# Designing a nanobody against elongation factor 1-beta

The target was elongation factor 1-beta from Candidatus Lokiarchaeota.

Target sequence: MTENKPKKKKGPKTLLGVFEIIPDDMEGLDELMEKIIKPTVEKADGIVETYRVQDIAFGAKKIIARIILKERDGGTQPLEDALMGLEEVQRAECSMVSIIS

Starting nanobody (both chains numbered sequentially): QVQLQESGGGLVQAGGSLRLSCAASGSITRPIVMGWYRQAPGKQRELVAAITRKGSAKYANSVKGRFTISRDNAANTVYLQMNSLKPEDTAVYYCNVFASVGGRRPGLYWGQGTQVTVSS

Computed backbone of the complex, before any changes:
Amino acid sequence: MTENKPKKKKGPKTLLGVFEIIPDDMEGLDELMEKIIKPTVEKADGIVETYRVQDIAFGAKKIIARIILKERDGGTQPLEDALMGLEEVQRAECSMVSIIS
Amino acid sequence: QVQLQESGGGLVQAGGSLRLSCAASGSITRPIVMGWYRQAPGKQRELVAAITRKGSAKYANSVKGRFTISRDNAANTVYLQMNSLKPEDTAVYYCNVFASVGGRRPGLYWGQGTQVTVSS
């Protein structure tokens, strides 16, 4: 069993980021995800793996999205910034990052 | 703290009306959801009404048709128009907002409360 391995020419690692997204409006979140958030993530060469909506308080909700990215300069911050720039998003932040490959 | 300033409470006869106001100020930015809770003596605090930035409102069943929540986004102020008041509406009414303070992660913030007393 060869082991281990030279680690020279492998490609960029794959990251899983958990993004918490507070929308500007608490209705139409599936449409927001499909028409606004997913395309923004795709323009950043990411993929939304799954997402869920979490109730925070009566009437307030946030989106928890698992987003797959290749390792890059600035980590998850450029995608956080892009999401924060959306008119439909009041807050976006990555709360956890894992290397999954 | 003076970041949530409630007003409009008081004593009123059954069948009467009151209008509550709550202005969010200081480092509270862009309230996402604003609302009103109430707590009568010996009872748990309960939601009365909540309203989103675009005006979608939710109400407790006990106040539907009698209370109207509204907000002024430019003034970061939420209102509760309370009509056809009943003695069981007697409580301390608390303003509540879900908002960022100083650019930090959004959280829940509460006012100090205003007493509403409805006499029979």

All structures and shifts in binding described here were predicted by computation, and none was checked experimentally.

## Trial 1: G103S and L108T

In the binder's CDR3, G103 made a backbone hydrogen bond to target R91, and L108 rested against target A57. The changes were predicted to be neutral, so the starting design remained the current lead. Neither new residue kept a steady contact, suggesting that both original contacts were dispensable.

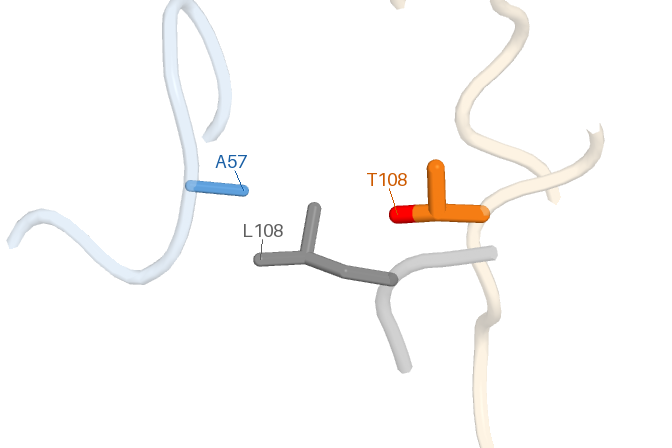
L108T beside target A57, with the old side chain gray, the new one orange and target residues blue. Here and below, any dashes link polar atoms that lie close in one sampled model; some don't hold up in repeat predictions, and the text doesn't count them.

## Trial 2: I32H and K54Y

I32 in CDR1 packed against target I22 and Q90, while K54 in CDR2 grazed target D25. The modelled interface deteriorated, and the pair was dropped. No reliable pose emerged, although either ring may have been hard to accommodate.

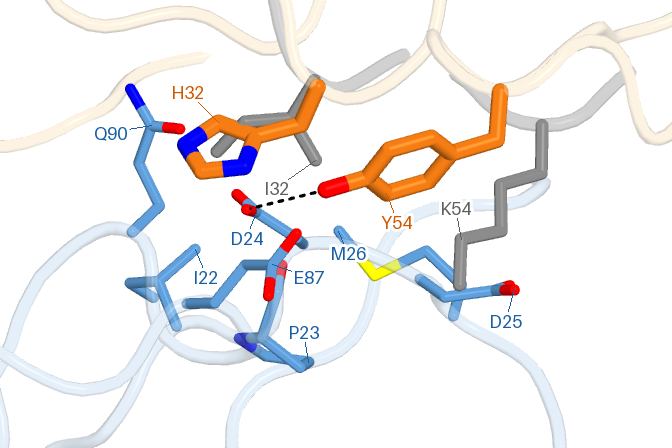
I32H and K54Y near target I22, D25 and Q90.

## Trial 3: G103K and R105K

Binder G103 hydrogen-bonded to target R91, and R105 formed salt bridges with target E20 and E93 while lying near the like-charged K62. Predicted binding was essentially unchanged, and the current lead stood. K103 found no steady partner and K105 only brushed target E20, R91 and E93, so those salt bridges probably contributed little.

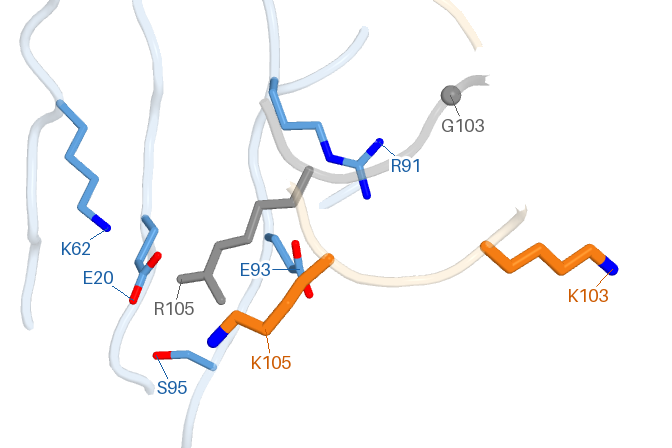
R105K and G103K near target E20, R91 and E93.

## Trial 4: R53Y and F98S

R53 in CDR2 formed a salt bridge with target D24, and F98 in CDR3 covered target I22, I56 and A60. The changes were predicted to impair binding and were discarded. The pose was uncertain, and losing either the charge or the hydrophobic ring could have been responsible.

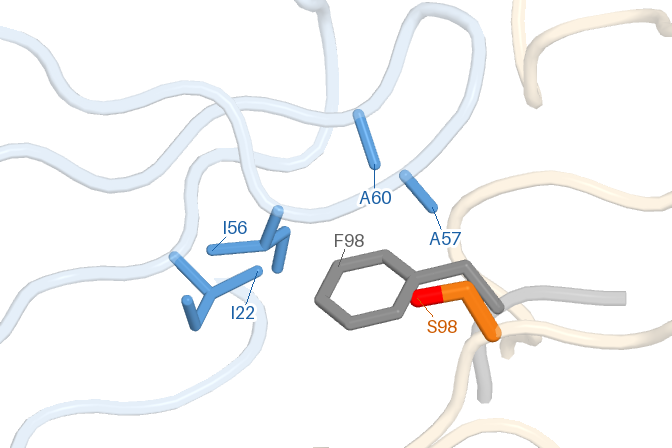
F98S beside target I22, I56 and A60.

## Trial 5: I32F and F98Q

Binder I32 and F98 both leaned on target I22, with F98 also reaching I56 and A60. This pair was predicted to be deleterious and was not kept. Without a dependable pose, crowding at position 32 and a polar amide on a hydrophobic patch both remained possible causes.

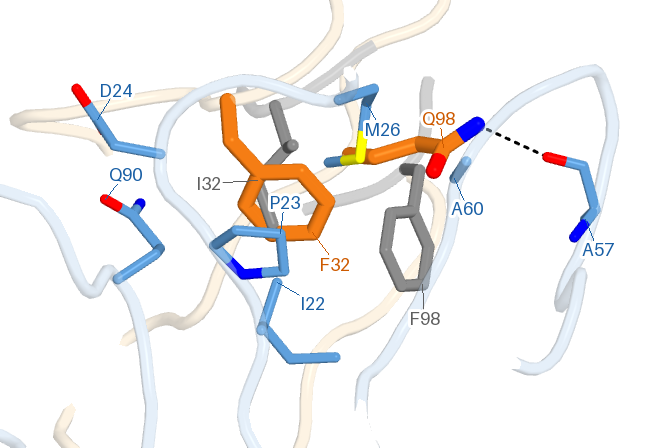
I32F and F98Q near target I22, A60 and Q90.

## Trial 6: K58Y and G103D

K58 in CDR2 had no steady contact, while G103 bonded to target R91 through its backbone. The predicted effect was neutral, leaving the current lead in place. Y58 skimmed target E27, and D103 preserved the backbone bond. Position 103 had now accepted serine, lysine and aspartate, suggesting little side-chain preference.

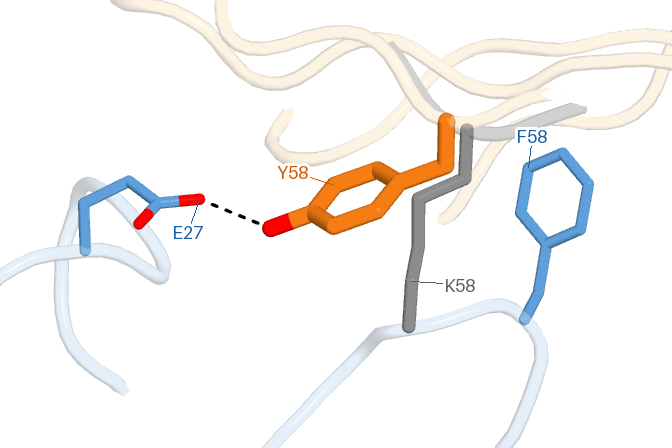
K58Y near target E27 and F58.

## Trial 7: I32N and K54S

Binder I32 lay against target I22 and Q90, and K54 made only glancing contact with target D25. The modelled interface improved, and this variant became the current lead.

N32 hydrogen-bonded to target Q90 and the backbone of P23. S54 bonded to target D25 through both backbone and side chain, and binder R53 gained a backbone bond there too. Compact polar groups probably suited this polar surface, although neither change was tested alone.

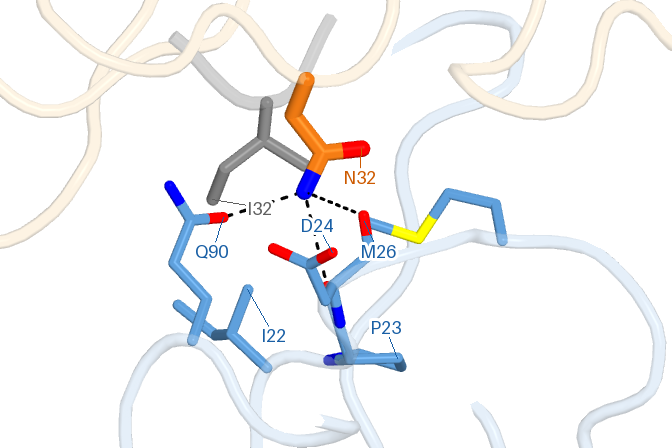
I32N among target I22, P23 and Q90.

## Trial 8: N32S and R53G

Binder N32 linked target P23 and Q90, while R53 held target D24 by a salt bridge and D25 by a backbone bond. The pair was predicted to diminish binding sharply and was rejected. No trustworthy pose remained. Serine may have been too short to replace asparagine, and glycine could not supply the salt bridge.

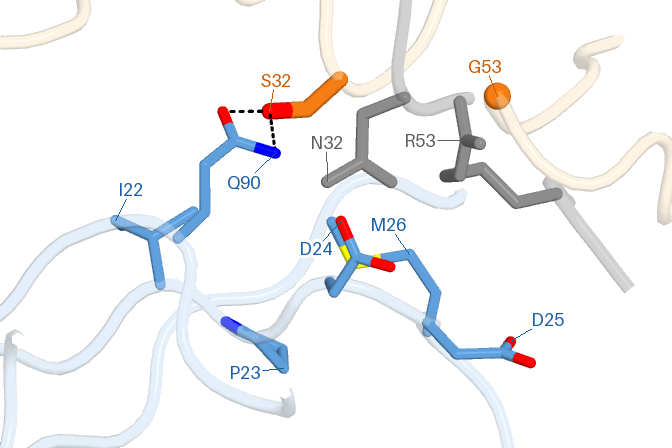
N32S and R53G near target P23, D24, D25 and Q90.

## Trial 9: S56G and R104G

S56 in CDR2 hydrogen-bonded to and packed against target E27, whereas R104 in CDR3 had no steady partner. These changes were predicted to boost binding and entered the current lead.

The glycines only brushed target E27 and R91, respectively. However, binder T52 now packed against target E27, and S100 bonded to target Q90. The added flexibility may have let both loops settle closer.

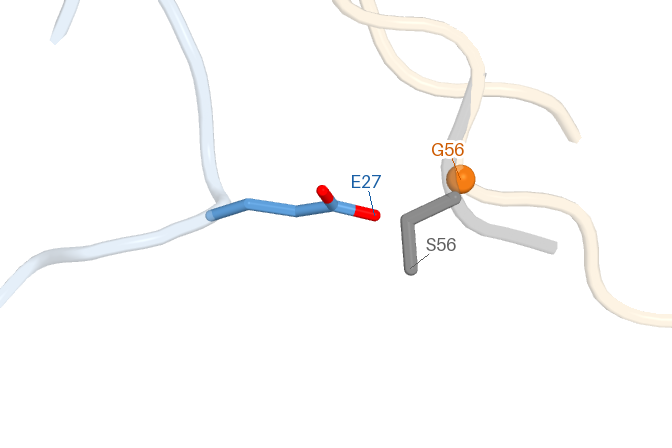
S56G beside target E27.

## Trial 10: N32D and S100E

Binder N32 and S100 both hydrogen-bonded to target Q90, and N32 also reached the P23 backbone. The modelled interface deteriorated severely, so the current lead was retained. The pose was unreliable, but aspartate lacks asparagine's side-chain hydrogen-bond donor, and the added negative charges may have suited this acidic neighborhood poorly.

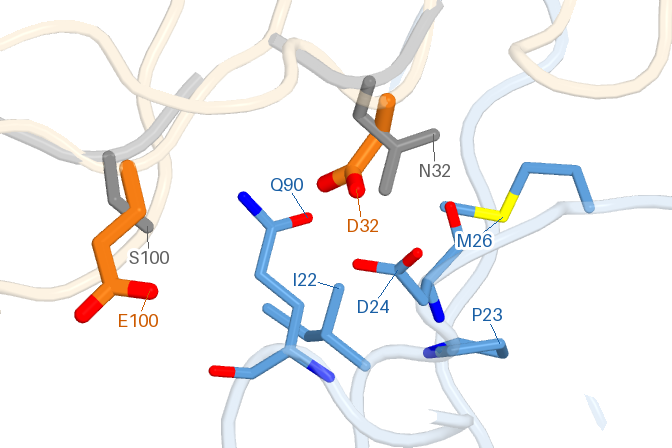
N32D and S100E near target P23, D24 and Q90, with the variant laid onto the earlier design's pose.

## Trial 11: R30Y and P106Y

R30 in CDR1 formed a salt bridge with target D24 and hydrogen bonds to E87 and Q90. P106 in CDR3 nestled against target I22, Q90 and R91. The changes were predicted to be strongly deleterious and were set aside.

Y30 still bonded to target D24 and Q90 but carried no charge, while Y106 merely grazed target K62. Losing the salt bridge, proline's close fit, or both probably explained the decline.

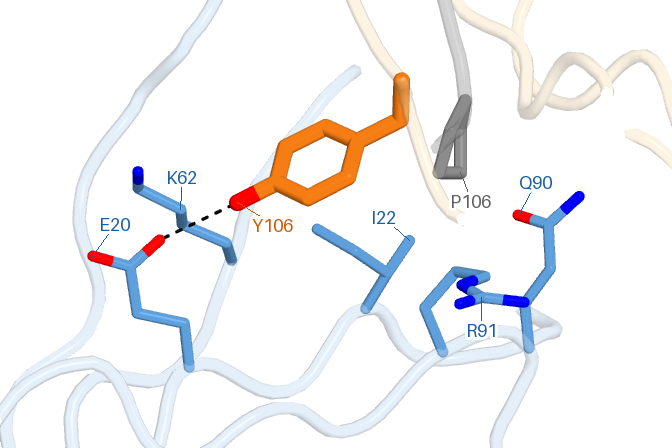
P106Y near target I22, K62, Q90 and R91.

## Trial 12: V33I and L108F

V33 in CDR1 touched target F58 and A60, and L108 in CDR3 touched target A57 and F58. The pair was predicted to be beneficial and was carried into the current lead.

I33 packed against target M26, G59 and A60, while F108 spread across target I56, A57, F58 and A60. Binder W110 gained contact with target F58, though binder A50 lost it. The larger nonpolar side chains probably filled this hydrophobic region more completely.

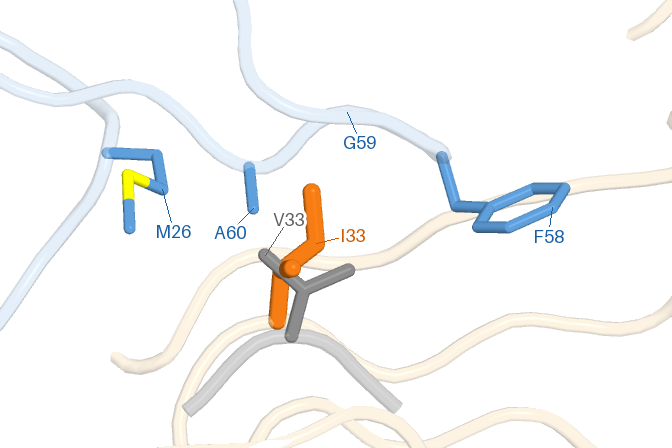
V33I among target M26, F58, G59 and A60.

## Trial 13: N32I and F108W

Binder N32 bonded to target P23 and Q90, and F108 covered the target patch from I56 to A60. The changes were predicted to impair binding greatly and were not adopted.

I32 packed against target D24, M26 and Q90 without asparagine's hydrogen bonds. W108 retained only target F58 and A60, and binder W110 lost its contact with F58. Extra bulk apparently bought no extra coverage.

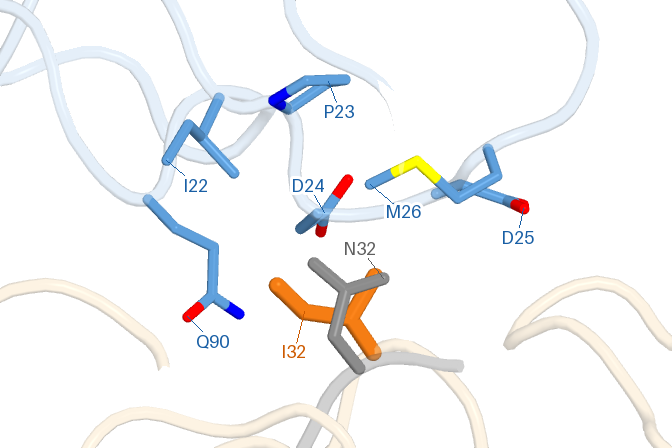
N32I near target P23, D24, M26 and Q90.

## Trial 14: N32D and G56H

Binder N32 bridged target P23 and Q90, while G56 by now made a backbone hydrogen bond to target E27. A large deterioration of the modelled interface left the current lead unchanged.

The pose shifted, with D32 forming a salt bridge to target R91 and H56 contacting target D24 and D25. Binder R30 lost its salt bridge to D24. The new contacts apparently could not replace the displaced network.

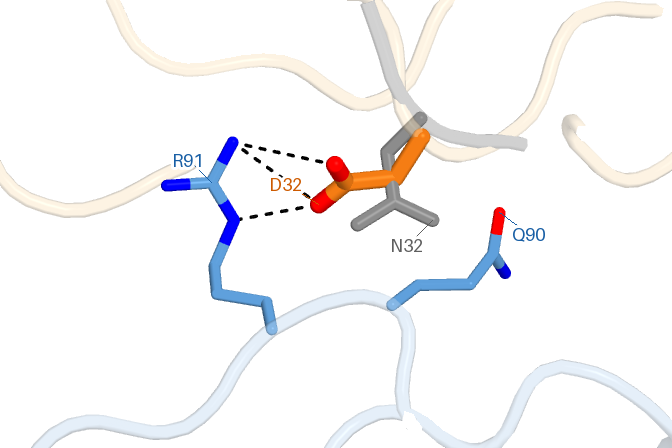
N32D near target Q90 and R91, with the old binder laid onto the new pose.

## Trial 15: N32S and F98Y

Binder N32 hydrogen-bonded to target P23 and Q90, and F98 sat against target I22, M26 and A60. This pair was predicted to diminish binding substantially and was discarded.

Y98 kept that packing and added target I56, but S32 only skimmed its surroundings, and binder S100 lost its bond to target Q90. The missing hydrogen bonds offered the likelier explanation, although tyrosine's hydroxyl could also have been costly.

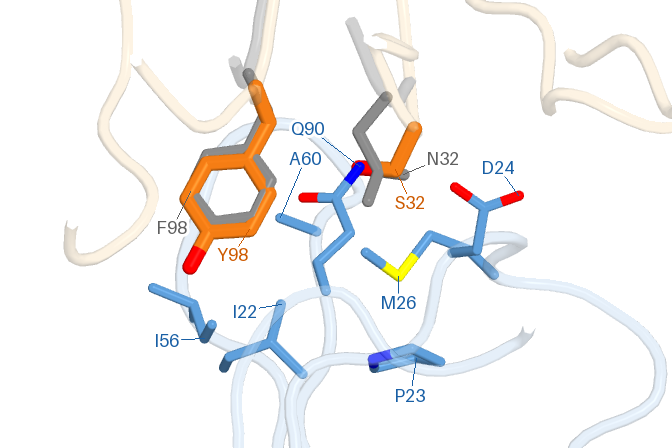
F98Y and N32S near target I22, P23, A60 and Q90.

## Trial 16: I33K and S54E

Binder I33 packed against target M26, G59 and A60, while S54 hydrogen-bonded to target D25 and E27. The changes were predicted to be highly deleterious and were not kept. No credible pose emerged, but lysine may have brought charge into a nonpolar site, and glutamate may have repelled the acidic loop.

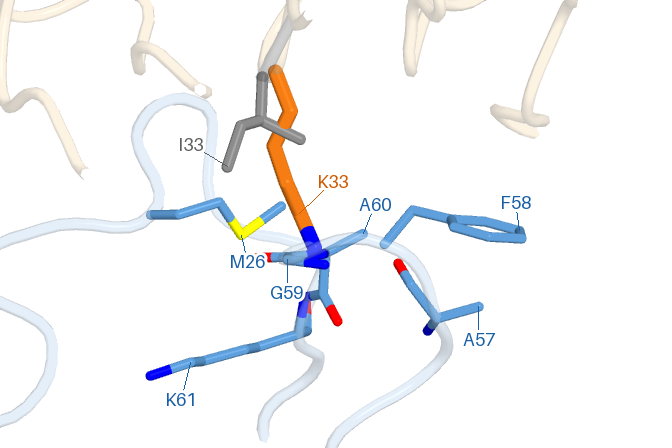
I33K near target M26, G59 and A60, with the variant laid onto the earlier design's pose.

## What the target wanted

The best design came from trial 12 and carried I32N, V33I, K54S, S56G, R104G and L108F. It was predicted to bind far better than the start, with a confidently modelled interface.

Final sequence: QVQLQESGGGLVQAGGSLRLSCAASGSITRPNIMGWYRQAPGKQRELVAAITRSGGAKYANSVKGRFTISRDNAANTVYLQMNSLKPEDTAVYYCNVFASVGGGRPGFYWGQGTQVTVSS

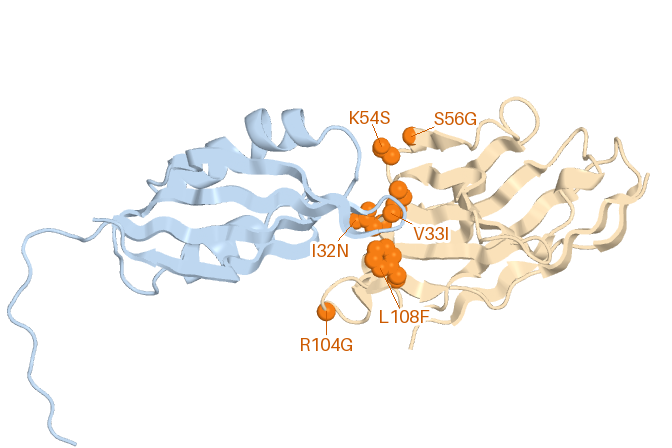
The final complex, with the target pale blue, the binder pale orange and side chains differing from the start as orange spheres.

The predictions favored asparagine at binder position 32, bonding to target P23 and Q90, with S100 also engaging Q90. At the target's acidic D24, D25 and E27, they favored binder R30 and R53 for salt bridges, T52 and S54 for hydrogen bonds, and glycine at 56.

The target's hydrophobic surface, including I22, M26 and I56 through A60, suited nonpolar binder residues I33, F98, P106 and F108, with framework Y37 and W110 against target F58. Binder position 103 was permissive, and 105 accepted lysine.

The predictions disfavored acidic residues at binder positions 32, 54 and 100, charge at 33, serine or glutamine at 98, and larger rings at 106 and 108. Every variant that replaced N32 fared far worse in the models. Because changes always came in pairs, each single-position preference remained an inference.